# Fitting a minibinder to a helical face of ImmR

This site on the HTH-type transcriptional regulator ImmR posed a mixed chemical problem. Its helices present a strip of aliphatic and aromatic side chains bordered by charged and polar ones, so a binder has to cover the greasy surface while leaving the polar groups a partner or access to water.

Target sequence: MNINHEEINRRIGRAIAQYRQQSGLTQEQVAEKLQIGNEAVSRMERGLIMPNVVRLLELAEIFDCTAAELLAESSPRLFDKTHHVHTAIASLAENDRQLMLHFLERFAHRLQQA

Starting 92-residue minibinder: SKRIDFLLKQVEKDKSVRKKLKIFLHVLILYIEGEKLSPEELSEEFDEIDNMSPEELVKKLKRLLASAKFKNPDEFLDEFVDMVKEHVKRQQ

The two are predicted to dock like this:
């Protein structure tokens, strides 16, 4: 397997930015939670530095997701394309999430019958 | 139509309804274009949706339902509207 570190860094950085935005957080708020400088968050989101495993776990906790979900954008797999929907659903309040999941299950079922 | 007017009103006044519509639009884009677009291209589509006004979101919904190979696009719209009606009912 041949891994392009620059491409992976850019994809992880994009995922971090998207999860941060979906969590309603600014770069400054994330930097404060991680106890690092604001520029370090900006550099991670631009793909200029690679977060280590501990950093990924901290970010996942801040965004209320898993490290695997953050890494999914870095892999060109079918599942990487669906994580944005999963993250958005996870960000809903419990009652809203239950309504949305019920609707999406019926939508998916109807698509299979078409 | 009355369904579209109702939906637009709810999307305008209720951020939770707006968020649900954005999620449904993401799902529609994945269904229609997911195999054809790269992750970067999908991310650009999702970013565009996140920045849309309520009127733009409802217009996008109508366009996506009309453009896909759905035999009964009104049924999908009706089901989404029914979910929004249930959301409104639970708030009362």
């Amino acid at each position: 397997m041949n891994i392009n570190h620059e491409e992976i860094n850019r994809r992880i950085g994009r995922a971090i930015a998207q999860y941060r935005q979906q969590s309603g957080l600014t770069q400054e708020q994330v930097a404060e939670k991680l106890q690092i400088g604001n520029e370090a968050v900006s550099r991670m989101e631009r793909g200029l530095i690679m977060p280590n495993v501990v950093r990924l776990l901290e970010l996942a906790e801040i965004f209320d997701c898993t490290a695997a979900e953050l890494l999914a954008e870095s892999s060109p797999r079918l599942f990487d394309k669906t994580h944005h929907v999963h993250t958005a659903i996870a960000s809903l309040a419990e009652n809203d999430r239950q309504l949305m999941l019920h609707f999406l299950e019926r939508f998916a079922h109807r698509l299979q019958q078409a | 139509s009355k369904r579209i007017d109702f939906l637009l009103k709810q999307v305008e006044k209720d951020k939770s309804v707006r968020k649900k519509l954005k999620i449904f639009l993401h799902v529609l884009i994945l269904y229609i274009e997911g195999e054809k677009l790269s992750p970067e291209e999908l991310s650009e589509e999702f970013d565009e949706i996140d920045n849309m006004s309520p009127e733009e979101l409802v217009k996008k919904l109508k366009r996506l339902l009309a453009s896909a190979k759905f035999k009964n696009p009104d049924e999908f719209l009706d089901e989404f509207v029914d979910m929004v009606k249930e959301h409104v009912k639970r708030q009362q």

All structures and binding changes described here were computed, and none was measured in the lab. Each mutant was made from the best binder so far, called the template.

## 1. D47I

Asp47, in the binder's helix 3, had no consistent contact with the target. Isoleucine sharply reduced predicted binding, and the complex could not be modelled reliably. The contacts do not explain this loss.

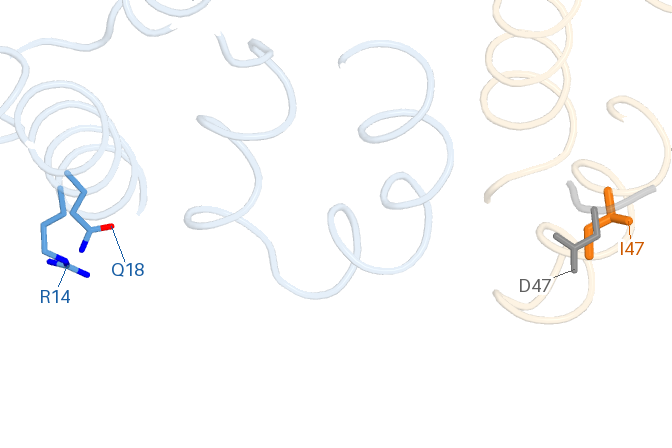
D47I, with the old side chain in gray, the new one in orange, and target Arg14 and Gln18 in blue. In every panel, a dashed line is a polar contact in that particular model; the text counts only contacts that most of the models share.

## 2. M83N

Met83, in binder helix 5, rested against target Leu99 and Phe103. The calculation strongly disfavored asparagine and gave no dependable placement for the binder. A short, polar amide was probably a poor cover for this hydrophobic patch.

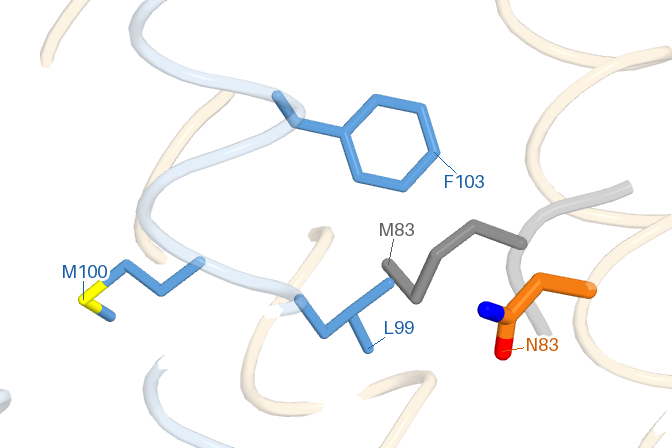
M83N with target Leu99, Met100 and Phe103.

## 3. L30V

Leu30, in binder helix 2, touched target Lys81, Thr82 and Val85. The valine mutant came out far behind in the prediction, its binding mode uncertain. Valine's shorter reach or lower helix propensity may have mattered in this sequence.

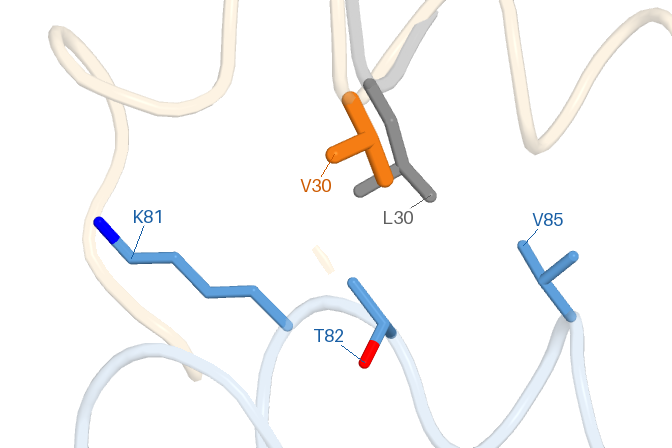
L30V with target Lys81, Thr82 and Val85.

## 4. L30T/F76I

This mutant changed Leu30 along with Phe76, which lay against target Phe107, Arg110 and Leu111. Predicted binding was essentially unchanged, and the template stayed. Ile76 kept Phe107 and Arg110, while Thr30 touched a different target residue, Val53. That suggests a shifted pose, which might explain why one short, branched residue was tolerated at position 30 when another was not, although the second swap confounds the comparison.

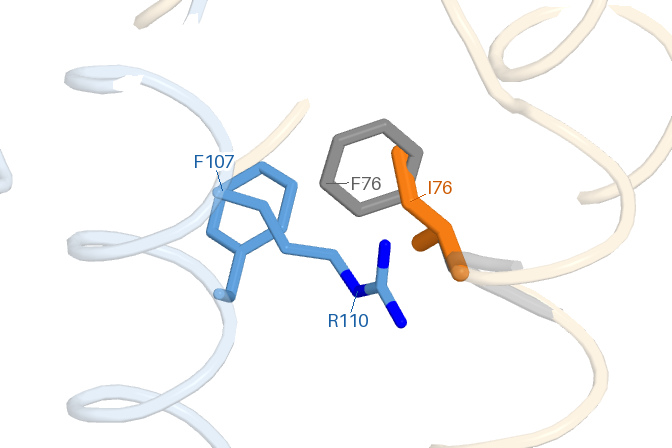
F76I with target Phe107 and Arg110, the old binder superimposed on the new pose.

## 5. I23M

Ile23, in binder helix 2, nestled among target Ala88, Ile89, Leu92 and Met100. With methionine, predicted binding fell steeply and no trustworthy complex emerged. Both residues are hydrophobic, so isoleucine's compact, branched shape probably mattered.

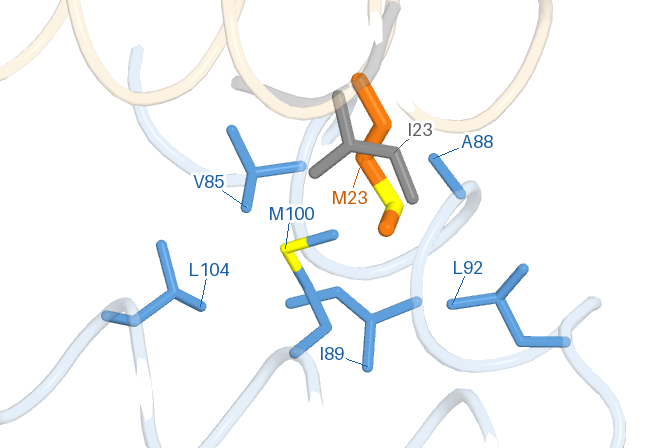
I23M with target Val85, Ala88, Ile89, Leu92, Met100 and Leu104.

## 6. K20T

Binder Lys20, a turn earlier, leaned on target Asp96 and Met100 and formed a salt bridge with the aspartate. Threonine reduced predicted binding and left the binder's position in doubt. It was likely too short to supply the packing, and had no charge to offer.

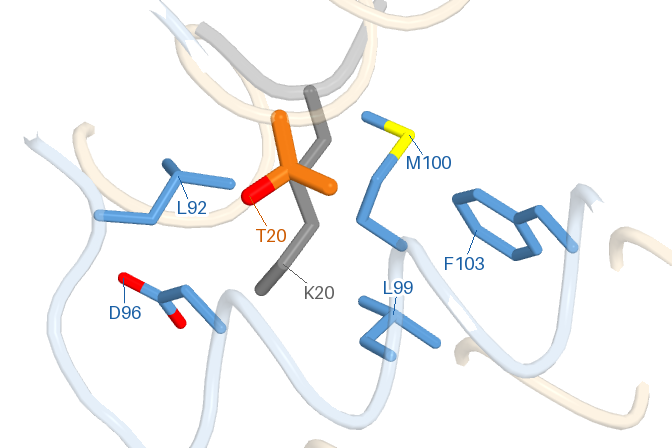
K20T with target residues including Leu92, Asp96 and Met100.

## 7. H26Y

His26, in binder helix 2, only grazed target Val85. Tyrosine improved predicted binding, and this mutant became the template. Tyr26 hydrogen-bonded to target His84 and packed against His84, Val85 and Ala88, while binder Pro39 picked up target Arg77. The larger ring plausibly filled underused space while giving the histidine a polar partner.

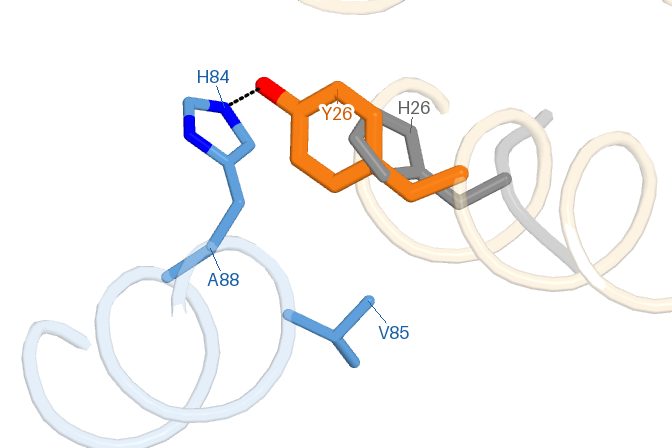
H26Y with target His84, Val85 and Ala88.

## 8. E79K

Glu79, in binder helix 5, touched target Phe103 and Arg110 and formed salt bridges with Arg106 and Arg110. The charge reversal was heavily disfavored by the calculation, which produced no convincing pose. The likely cause was repulsion from the arginines that had attracted the glutamate.

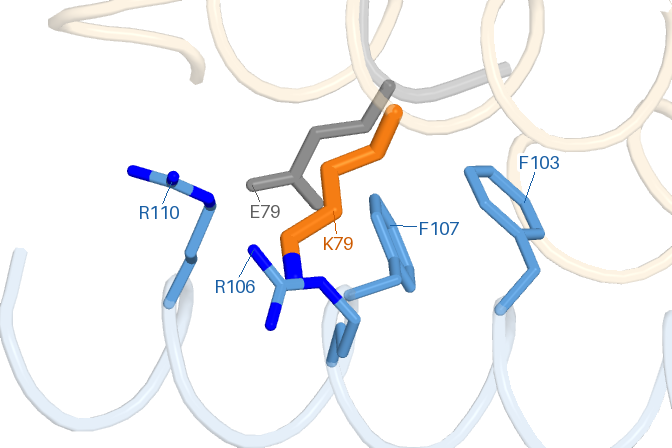
E79K laid onto the earlier design's pose, with target Phe103, Arg106, Phe107 and Arg110.

## 9. L30E

In this template, binder Leu30 packed against target Lys81. Glutamate came out behind in the prediction. It merely brushed target Val85, the backbone hydrogen bonds from binder Gly34 and Leu37 to Lys81 disappeared, and binder Pro39 lost Arg77. Rather than pairing with the lysine, the acid seems to have disturbed the arrangement that held it.

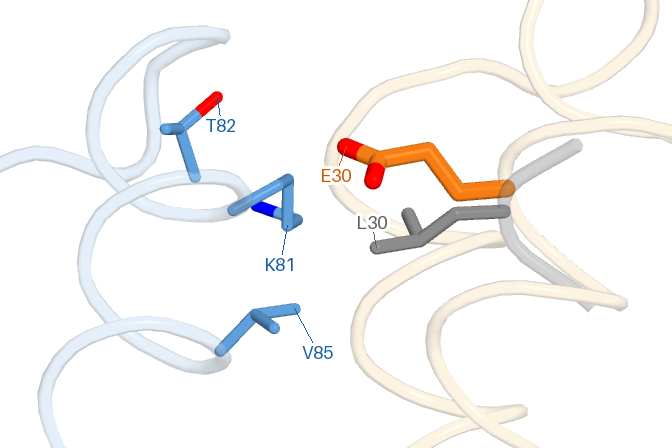
L30E with target Lys81, Thr82 and Val85.

## 10. F46H/F76V

Binder Phe46, in helix 3, sat against target His84, and Phe76 covered target Phe107, Arg110 and Leu111. The pair of swaps left predicted binding about level and was not kept. His46 still met His84, but Val76 reached only Phe107. Packing was also lost between binder Tyr26 and target Val85, and between binder Glu79 and target Arg110. Those contacts may have been dispensable, or the swaps may have offset each other.

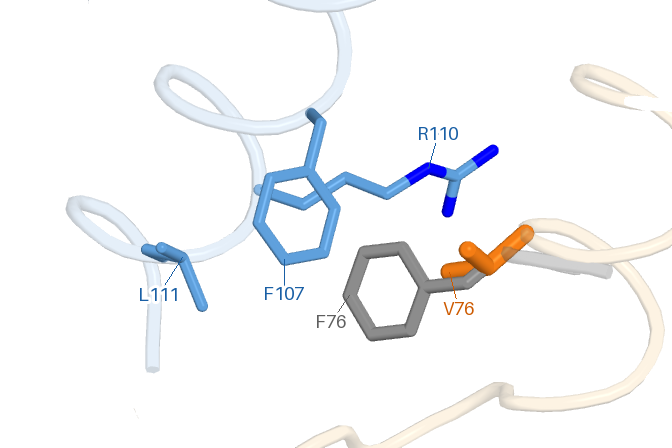
F76V with target Phe107, Arg110 and Leu111.

## 11. F46Y

Here Phe46, the neighbor of target His84, was swapped alone. The calculation favored tyrosine, which joined H26Y in the template. Tyr46 preserved the His84 packing and added a hydrogen bond to the backbone of target Lys81. Since the residues differ only by a hydroxyl, that bond was the probable source of the gain.

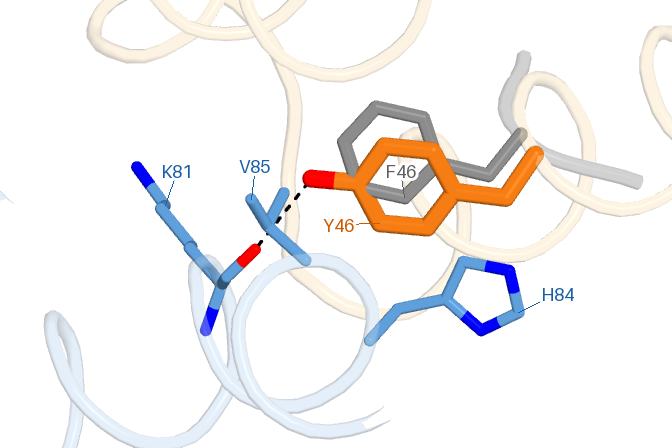
F46Y with target Lys81, His84 and Val85.

## 12. M83F

Binder Met83 still lay on target Leu99 and Phe103. Predicted binding was reduced with phenylalanine, even though the ring added target Met100 and binder Tyr46 gained target Val85. Binder Glu79 lost its Phe103 contact and its salt bridge to target Arg106, and binder Glu86 lost Leu99. The rigid ring may have nudged helix 5 away from these partners.

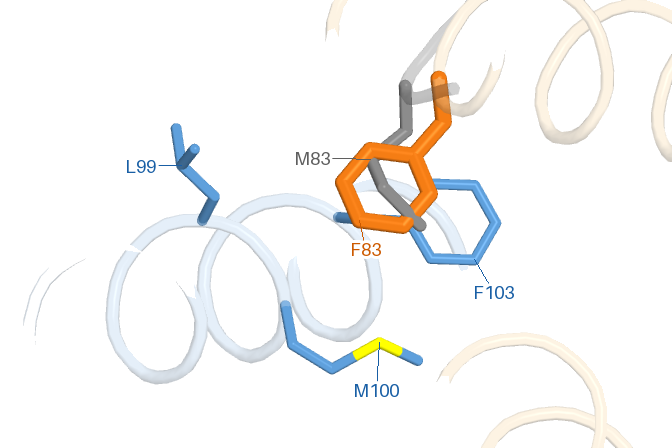
M83F with target Leu99, Met100 and Phe103.

## 13. N72R

Asn72 occupied a binder loop with no lasting target contact. Arginine made no real difference to predicted binding and was left out. It found no stable partner either, presumably because it sat too far from the target.

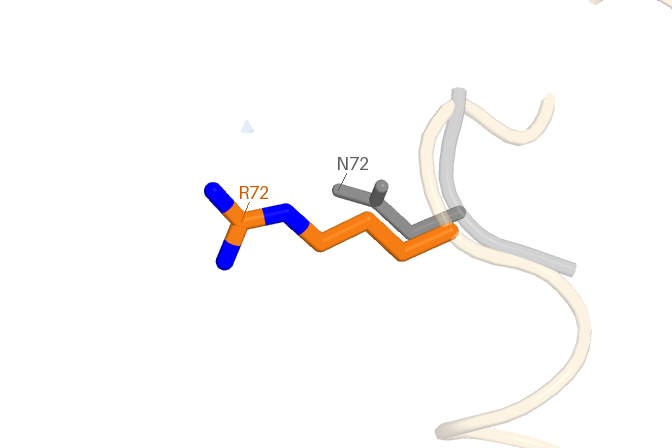
N72R, with no target residue near enough to draw.

## 14. K20M/F76D

These swaps replaced binder Lys20, which engaged target Asp96 and Met100, and Phe76, which contacted target Phe107, Arg110 and Leu111. The mutant came out ahead in the prediction, and both swaps entered the template.

Met20 gave up the Asp96 salt bridge and packed against target Leu92 and Met100. Asp76 stayed against Phe107 and formed a salt bridge with Arg110. Binder Glu75 also gained contact with Arg110, and binder Met83 with Met100. Methionine may have supplied the nonpolar reach that threonine lacked, and aspartate a complementary charge that isoleucine and valine lacked. Neither swap was tested alone, so the credit cannot be divided.

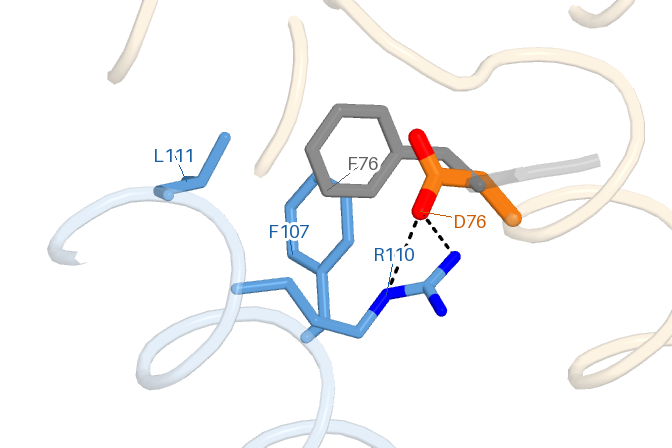
F76D with target Phe107, Arg110 and Leu111.

## 15. M83F

Binder Met83 now touched target Leu99, Met100 and Phe103. Phenylalanine was again disfavored by the calculation. It touched the same residues, so the contacts alone do not explain the drop, though flexible methionine may simply have fitted better.

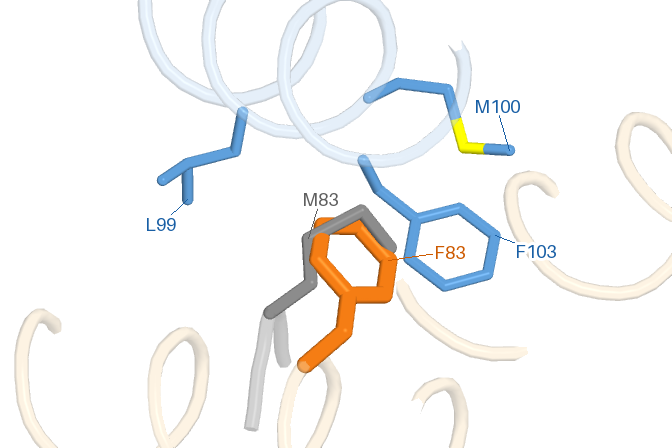
M83F beside target Leu99, Met100 and Phe103.

## 16. L37S

The binder's loop residue Leu37 hydrogen-bonded through its backbone to target Lys81. With serine, predicted binding held roughly steady, and the template was retained. The bond survived, and binder Leu30 gained contact with target Thr82. A main-chain interaction probably asked little of the side chain.

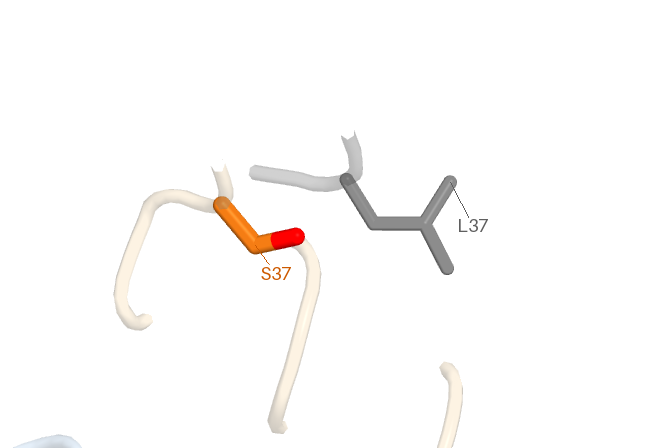
L37S, with no target residue close enough to be shown.

## 17. E45R/F70M

Glu45, in binder helix 3, had no persistent target partner, while loop residue Phe70 rested on target Phe107 and Leu111. The prediction put this mutant about even with the template, so neither swap was adopted. Arg45 stayed unengaged and Met70 kept only Phe107, suggesting some tolerance at this edge.

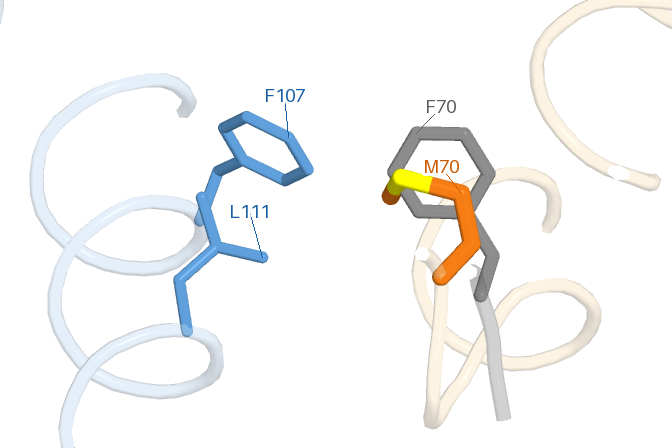
F70M with target Phe107 and Leu111.

## What this target wants from a binder

The best design carried K20M/H26Y/F46Y/F76D. Its predicted binding was greatly improved over the start, and its interface was modelled with confidence.

Final sequence: SKRIDFLLKQVEKDKSVRKMLKIFLYVLILYIEGEKLSPEELSEEYDEIDNMSPEELVKKLKRLLASAKFKNPDEDLDEFVDMVKEHVKRQQ

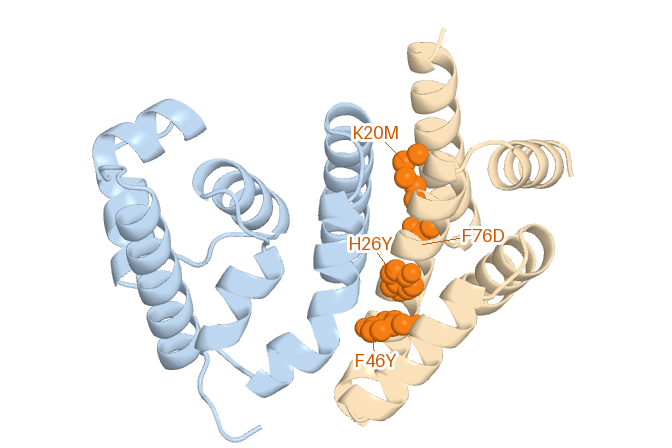
The final complex, with the target in pale blue, the binder in pale orange, and side chains that differ from the start as orange spheres.

The predictions favored a hydrophobic center on binder helices 2 and 5: branched Ile23 among target Ala88, Ile89, Leu92 and Met100, and long, flexible side chains at positions 20 and 83. Binder Phe24, Leu28, Phe70 and Phe80 covered the target's Phe103 and Phe107 patch.

Around that center, they favored matched polar partners. Tyrosines at binder positions 26 and 46 combined packing with hydrogen bonds near target His84, and backbone groups at 34 and 37 held target Lys81. The target's Arg106 and Arg110 suited an acid at binder position 79, with another at 76 favored in combination with Met20.

The calculations argued against a positive charge at binder position 79, a small polar or bulky aromatic residue at 83, methionine at 23, threonine at 20, and valine or glutamate at 30. They also disfavored isoleucine in place of Asp47, so even a position without steady target contacts was not automatically safe to change.